Interviewer: The target is an Ig-like domain-containing protein from hard ticks (Ixodidae): MVSEDRGSCRTPPLILPRASPAVTVVLTEGASADLPCDLGPRSDPAVKVWWHRADDPTTPLYTLDPPPGRRGNLMQARHSVAEPLRGRAHFSAVRRPALLSISSLRYEDHGLYVCNVEYKHGSRRSYDVELHIIGERRSRCC

The starting binder is a nanobody: DVQLQASGGGSVQAGGSLRLSCVASQNIFSRSSVGWYRQVPGSQRERVALILRRLISYAGSVEGRFTISRDNAKNSIYLQMNNLKPEDSAVYYCRAVRGEIYWGQGTQVTVSS

Predicted structure:
């Protein structure tokens, strides 16, 4: 087998994605997941972030919403966490990409998650994350 | 080593139908999340249809026209594509996730007006 070919040939720039690339995270029950969300460059600051399941877009699971006088400062934002994640989740906007950390993963946490980001000028982007939980469905009797 | 083989693509007139098939070399689909993705040159691969345990999700552009299904006895998944439109033209890929992510080789779908 030959050496790795890095490929220094240039192709014409042809990148205009129609949708964000899908991200897939595969973990076991009981582990902790980090679900990434692309907040974009710091020069175009996000003013609101919220997560929902893809099949339930009107029910936020986690929201980062700064008070009106502090738009663009997600570090001072109010964290709102819905029942399925309460006590198990934290969204950190400090890093790039930002991370929704979910601990003590459950079988039912398996799903397709959407991170929505609103920017200062009203534009919005979304970023999809597939969270796959390795495990078998268990009956409650066991 | 798991291989996924997609087939059933081809050329069809707008309004027509095609059925894509994806066969795995091992029994993998019964315990996997499975899906179909498509890609137009110069674009990112986009999700078309996904079975994620009890969740079946379709891209909005294909909902009501496309149906994903799984036949564990034949170790196969399918994508029934009805009322095809020129904008559905793409390379279609099947995928399975079971600990690891497995992609099929693409099958070309071309829809002419």
């Amino acid at each position: 087998m030959v050496s790795e070919d890095r490929g220094s040939c240039r192709t014409p720039p042809l990148i205009l994605p129609r949708a964000s690339p899908a991200v897939t995270v595969v973990l076991t029950e009981g582990a902790s997941a980090d679900l990434p969300c692309d907040l974009g460059p710091r020069s175009d600051p996000a003013v609101k972030v919220w997560w929902h399941r893809a099949d339930d877009p009107t029910t936020p699971l986690y929201t980062l919403d700064p008070p009106p006088g502090r738009r663009g400062n997600l570090m001072q934002a109010r964290h709102s966490v819905a029942e399925p994640l309460r006590g198990r989740a934290h969204f950190s906007a400090v890093r790039r990409p930002a991370l929704l950390s979910i601990s003590s993963l459950r079988y039912e946490d398996h799903g397709l998650y959407v991170c929505n980001v609103e920017y200062k000028h009203g534009s919005r982007r979304s970023y999809d994350v597939e969270l796959h939980i390795i495990g078998e469905r268990r009956s409650r009797c066991c | 080593d798991v291989q996924l083989q997609a087939s059933g693509g081809g050329s069809v007139q707008a309004g027509g139908s095609l059925r894509l098939s994806c066969v795995a070399s091992q029994n993998i689909f019964s315990r996997s999340s499975v899906g179909w993705y498509r890609q137009v040159p110069g674009s990112q691969r986009e999700r078309v249809a996904l079975i994620l345990r009890r969740l079946i999700s379709y891209a909005g552009s294909v909902e009501g026209r496309f149906t994903i299904s799984r036949d564990n006895a034949k170790n196969s998944i399918y994508l029934q594509m009805n009322n095809l439109k020129p904008e559905d033209s793409a390379v279609y890929y099947c995928r399975a996730v079971r600990g690891e992510i497995y992609w099929g080789q693409g099958t070309q779908v071309t829809v002419s007006s």

Where do they meet?

Designer: Mainly on the target's strands around Leu112, Glu130 and His132, and on neighbouring loops. The binder uses all three CDR loops and some framework, with arginines facing the target's Asp128, Glu130 and Glu136. Numbering is sequential along each chain, not by an antibody scheme. Every structure and outcome here is predicted rather than measured.

Interviewer: What does the binder's glycine 99 to aspartate do?

Designer: Predicted binding is stronger, and this mutant becomes the current lead. Either residue at this CDR3 position only grazes the target's Val26 and Ile134. The pose shifts, but the contacts don't explain the gain.

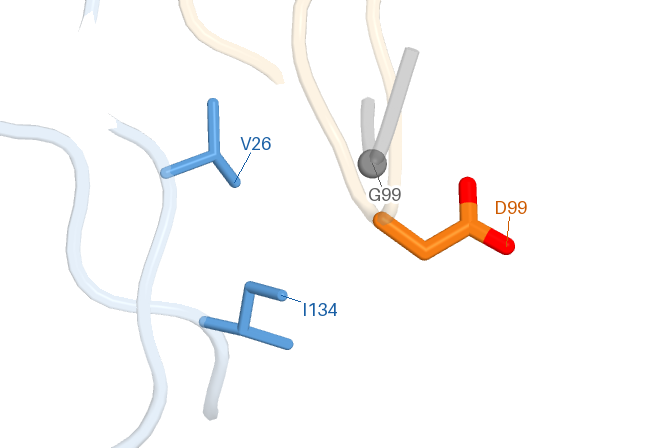
Glycine 99 to aspartate near Val26 and Ile134, with the old residue gray, the new one orange and target residues blue. In every panel, a dashed line is a polar contact in that particular model; only those that persist from model to model count as bonds in the text.

Interviewer: And arginine 31 to isoleucine, in CDR1?

Designer: Predicted affinity decreases, so the current lead stays. Arginine forms a salt bridge with the target's Glu136, while uncharged isoleucine finds no lasting contact. The pose moves, and the binder's Ser33 loses its hydrogen bond to the target's His132. The charge pair may help steady this arrangement.

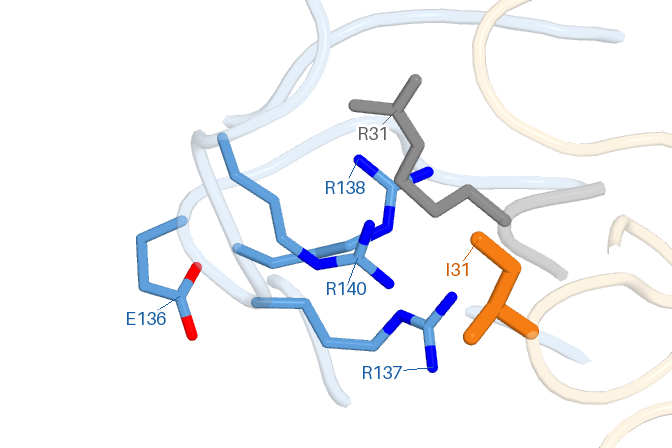
Arginine 31 to isoleucine, with the target's Glu136, Arg137, Arg138 and Arg140.

Interviewer: What about isoleucine 101 to glycine?

Designer: It comes out far behind in the prediction and is dropped. This CDR3 isoleucine rests against the target's Thr24, and the mutant has no reliable pose. Glycine removes that packing and may also loosen the loop.

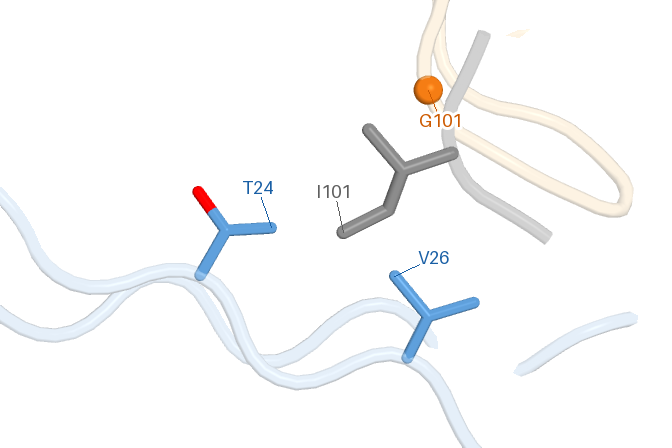
Isoleucine 101 to glycine, beside the target's Thr24 and Val26.

Interviewer: Also in CDR3, arginine 95 to proline?

Designer: Predicted binding is much weaker. Arginine hydrogen-bonds to the target's Thr24 and pairs with its Glu130. Proline can do neither and may distort the backbone, which could explain why no convincing complex emerges.

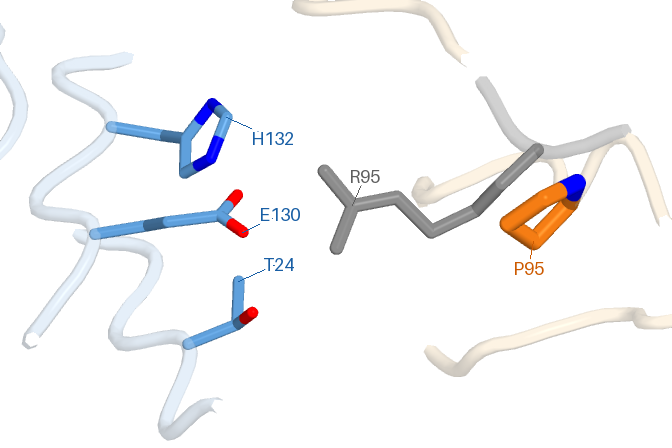
Arginine 95 to proline, overlaid on the earlier pose, with the target's Thr24, Glu130 and His132.

Interviewer: How does leucine 52 to tryptophan fare, in CDR2?

Designer: Predicted affinity decreases sharply. Leucine nestles against the target's His110, Gly111, Leu112 and His132. The mutant's placement is uncertain, probably because tryptophan's double ring is too large for that space.

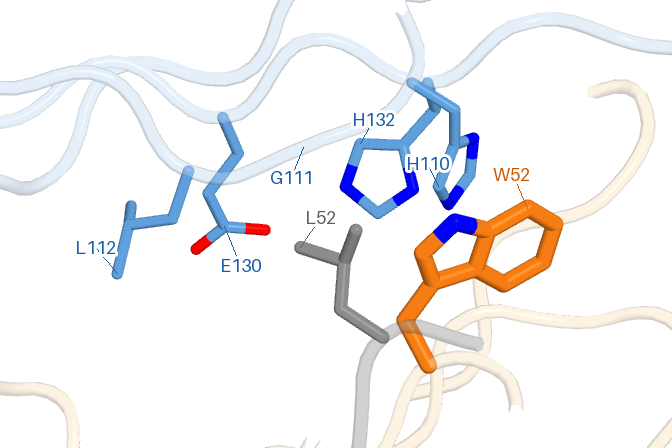
Leucine 52 to tryptophan, overlaid on the earlier pose, near the target's His110, Gly111, Leu112 and His132.

Interviewer: Back in CDR1, serine 33 to glutamine?

Designer: That mutant falls far behind in the prediction. In the current lead, serine hydrogen-bonds to the target's His110 and His132. Glutamine is polar too, but gives no dependable pose, suggesting that its extra length doesn't fit.

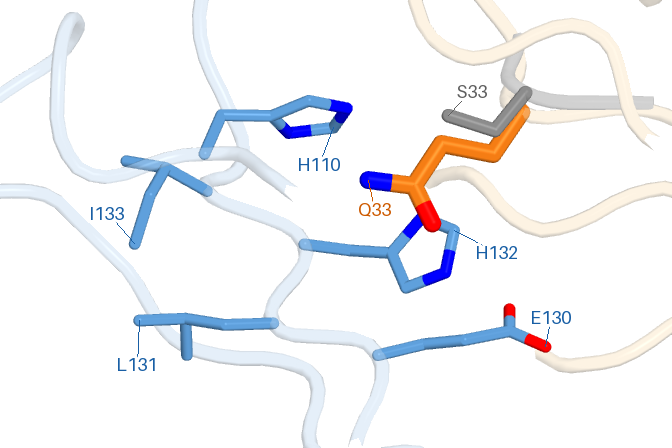
Serine 33 to glutamine, overlaid on the earlier pose, near the target's His110, Glu130 and His132.

Interviewer: What happens with leucine 50 to phenylalanine?

Designer: Predicted binding is far weaker. This CDR2 leucine lies against the target's Glu130, whereas phenylalanine merely brushes its Leu112. The pose shifts, and the binder's Leu55 leaves the target's Asp55 for Leu112. The ring seems to displace the binder without finding useful packing.

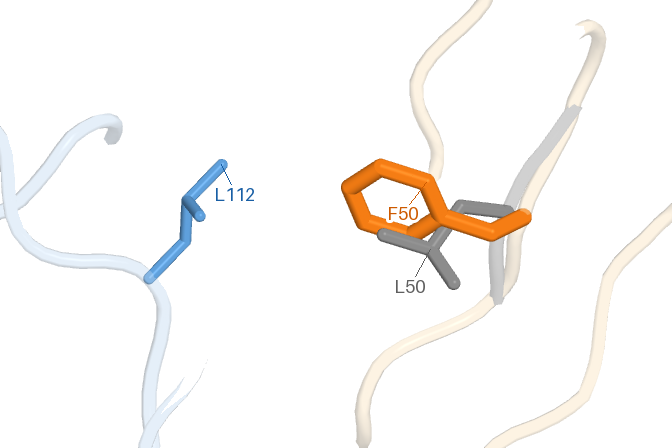
Leucine 50 to phenylalanine, with the old binder overlaid on the new pose, near the target's Leu112.

Interviewer: And serine 33 to glutamate?

Designer: There is a large decrease in predicted affinity. No credible pose replaces the one in which serine bonds to the target's histidines. Glutamate is about as long as glutamine, and its charge may also be repelled by the target's Glu130.

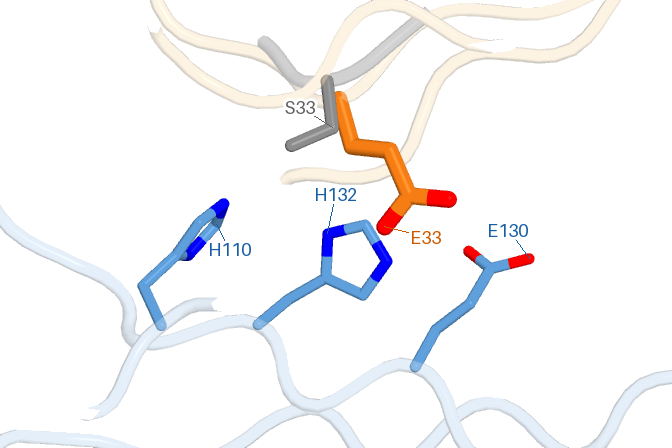
Serine 33 to glutamate, overlaid on the earlier pose, with the target's His110, Glu130 and His132.

Interviewer: What does arginine 53 to leucine do in CDR2?

Designer: It ends up far behind in the prediction. Arginine hydrogen-bonds to the target's His110 and the backbone of Tyr107 and Ile133, while leaning on Tyr107 and His110. Leucine's side chain cannot hydrogen-bond, and the mutant has no clear placement. The current lead appears to rely heavily on this anchor.

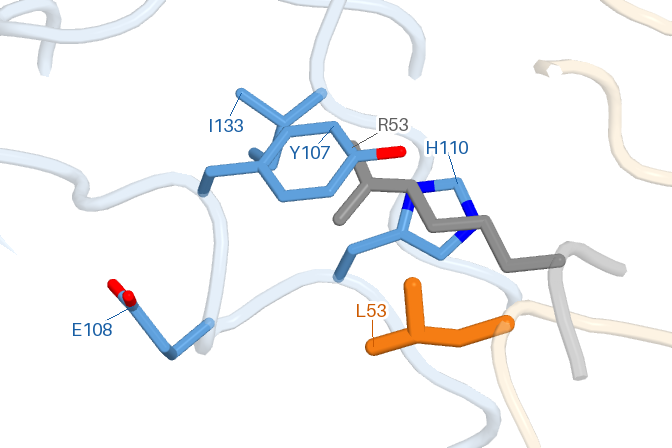
Arginine 53 to leucine, among the target's Tyr107, Glu108, His110 and Ile133.

Interviewer: How about leucine 50 to glutamate?

Designer: Predicted binding is much weaker, with no trustworthy pose. The mutation puts an acid where leucine meets the target's Glu130, so repulsion is plausible. Given the phenylalanine result, leucine's shape probably matters too.

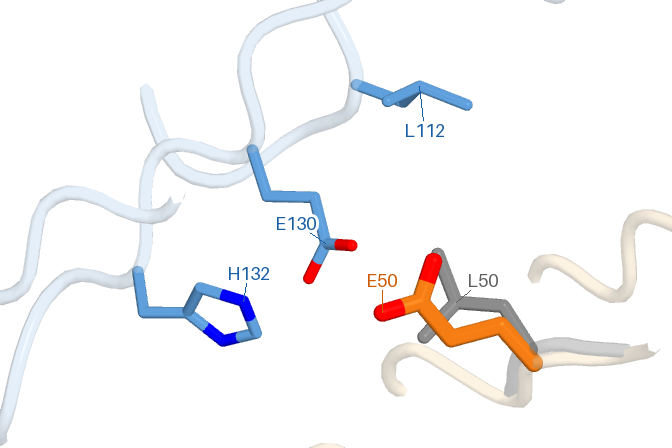
Leucine 50 to glutamate, overlaid on the earlier pose, with the target's Leu112, Glu130 and His132.

Interviewer: In CDR3, isoleucine 101 to histidine?

Designer: Predicted affinity decreases steeply. Isoleucine's contact with the target's Thr24 gives way to an uncertain pose. Neither glycine nor this polar ring substitutes for it, which suggests a need for branched, nonpolar bulk.

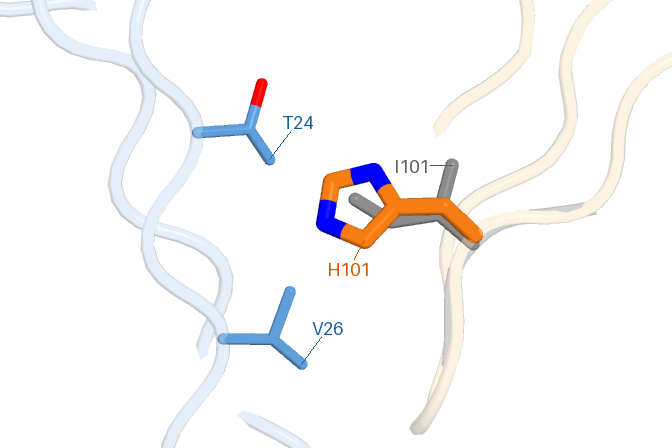
Isoleucine 101 to histidine, overlaid on the earlier pose, beside the target's Thr24 and Val26.

Interviewer: And serine 33 to asparagine?

Designer: This one comes out far behind in the prediction. Asparagine is shorter than glutamine, yet also yields no settled pose. All these replacements are larger than serine, so the space by the target's His110 and His132 probably suits only a small residue. The current lead still carries just Asp99.

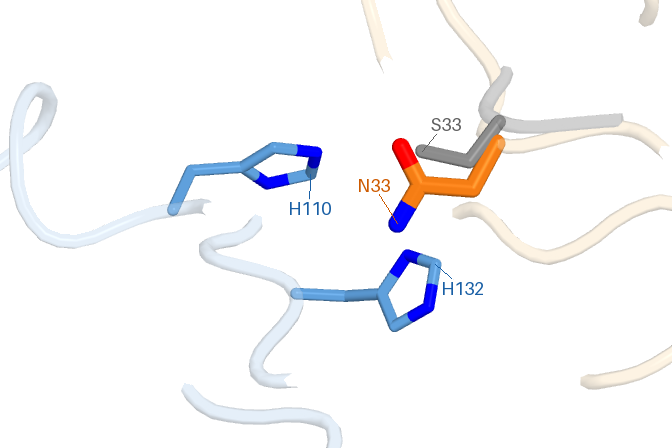
Serine 33 to asparagine, overlaid on the earlier pose, with the target's His110 and His132.

Interviewer: What about serine 57 to phenylalanine, in CDR2?

Designer: Predicted binding is much stronger, making this mutant the current lead. Serine hardly reaches the target's Leu112, but phenylalanine packs against its Leu14, Leu16, Ala54 and Leu112. Covering that hydrophobic patch likely drives the gain.

The pose shifts as well. The binder's Ile56 forms a backbone hydrogen bond with the target's Leu14, while the binder's Arg47 and Tyr58 settle against the target's Leu16 and Pro13, respectively. In exchange, the binder's Tyr37 and Leu50 let go of the target's Glu130, and its Leu52 leaves the target's His132.

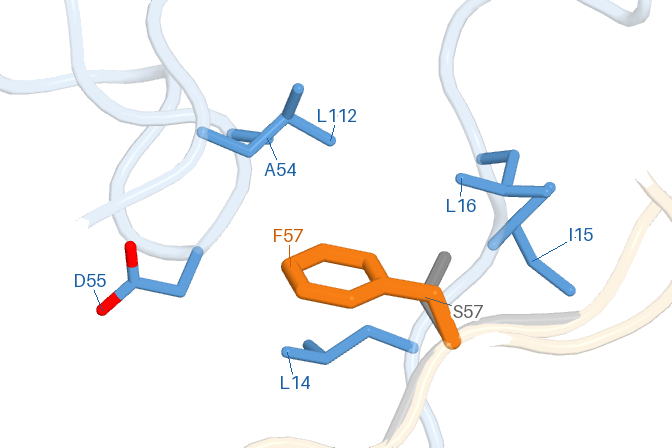
Serine 57 to phenylalanine, with the old binder overlaid on the new pose, among the target's Leu14, Leu16, Ala54 and Leu112.

Interviewer: With Phe57 in place, what does arginine 53 to leucine do?

Designer: Predicted affinity decreases, so arginine stays. Leucine packs against the target's Tyr107, His110 and Arg137, but arginine's hydrogen bonds are gone. The binder's Ser33 trades the target's histidines for Glu130, and the binder's Arg47 gains bonds to the target's Glu130 and Val23 backbone. The loss is milder than before, perhaps because Phe57 provides another anchor.

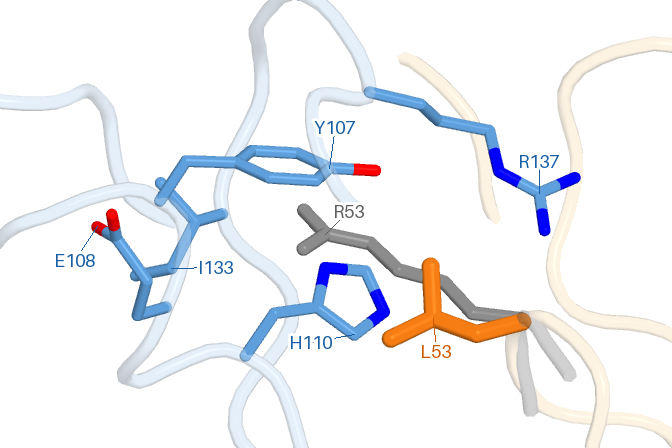
Arginine 53 to leucine, with the target's Tyr107, His110, Ile133 and Arg137.

Interviewer: And alanine 59 to valine, also in CDR2?

Designer: Predicted binding is about the same, and the mutation isn't kept. Alanine skims the target's Leu16, while valine rests on its Ala19. The binder's Arg47 also gains a salt bridge with the target's Glu130. Added contacts need not improve a prediction.

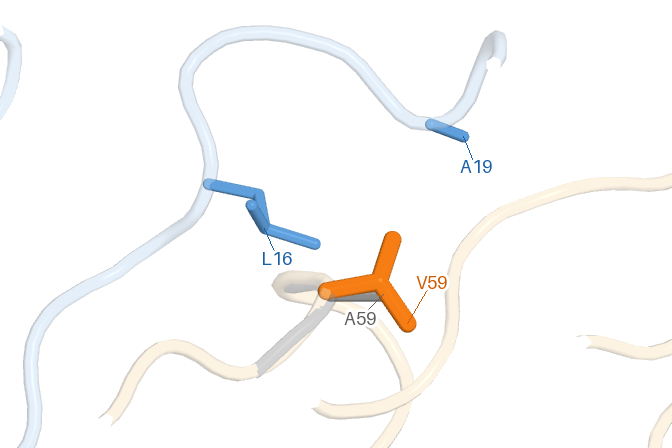
Alanine 59 to valine, near the target's Leu16 and Ala19.

Interviewer: What comes of arginine 54 to asparagine?

Designer: It comes out roughly level in the prediction, so the current lead stands. This CDR2 arginine scarcely meets the target's Thr11, and asparagine gains a backbone-mediated hydrogen bond there. Neither side chain seems to contribute much.

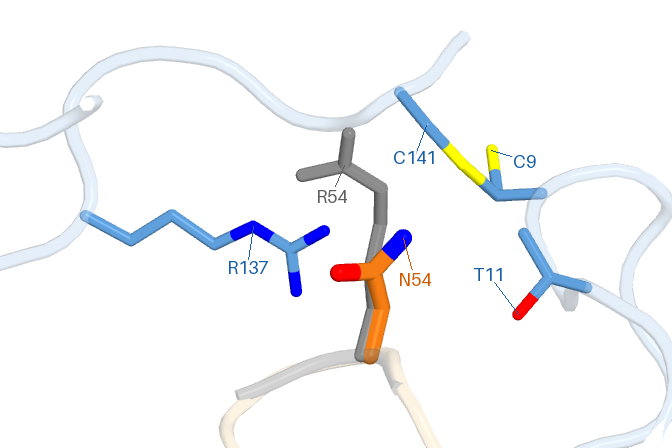
Arginine 54 to asparagine, near the target's Cys9, Thr11, Arg137 and Cys141.

Interviewer: And arginine 31 to isoleucine on this lead?

Designer: Predicted affinity is essentially unchanged, and arginine is retained. It now only lies against the target's Glu136, which isoleucine just grazes. There is no salt bridge to lose, which may explain why this mutation was costly earlier and is neutral here.

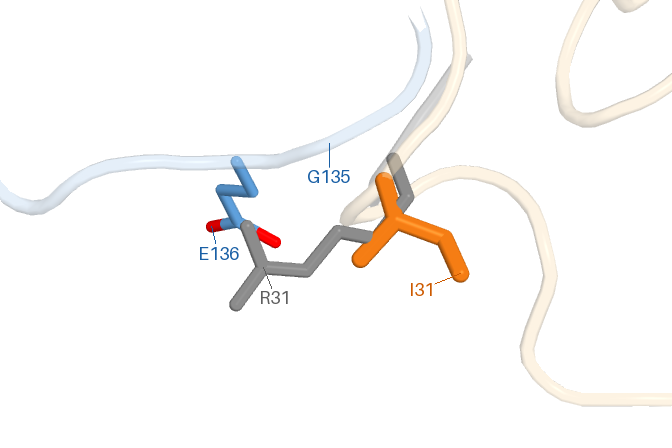
Arginine 31 to isoleucine, beside the target's Gly135 and Glu136.

Interviewer: Which design is best overall?

Designer: The one combining glycine 99 to aspartate with serine 57 to phenylalanine. It has a confidently modelled interface and much stronger predicted binding than the start.

Its sequence is: DVQLQASGGGSVQAGGSLRLSCVASQNIFSRSSVGWYRQVPGSQRERVALILRRLIFYAGSVEGRFTISRDNAKNSIYLQMNNLKPEDSAVYYCRAVRDEIYWGQGTQVTVSS

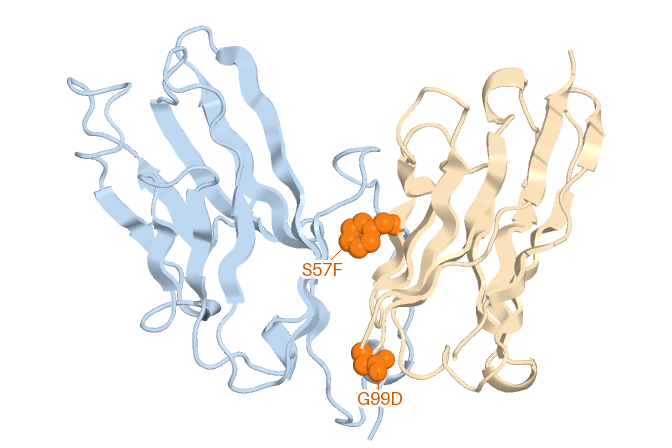
The whole final complex, with the target pale blue, the binder pale orange and side chains that differ from the start as orange spheres.

Interviewer: So what does this target want from a binder?

Designer: The predictions favor phenylalanine at binder position 57, covering the target's Leu14, Leu16, Ala54 and Leu112, with the neighbouring Ile56 and Tyr58 bonding backbone to backbone with the target's loop. They favor arginine at binder position 53 for hydrogen bonds around the target's Tyr107, His110 and Ile133, and at 95 for its Thr24 and Glu130. The binder's Arg47 pairs with the target's Asp128, though no mutant tests it.

They also favor a small serine at binder position 33, leucines at 50 and 52, and isoleucine at 101, all tested only before Phe57 arrived. Aspartate at 99 helps for unclear reasons, while 31, 54 and 59 tolerate the changes tried on the final design. Avoid extra bulk at 33, 50 and 52, acids near the target's Glu130, and giving up the arginines at 53 and 95 or the nonpolar packing at 101.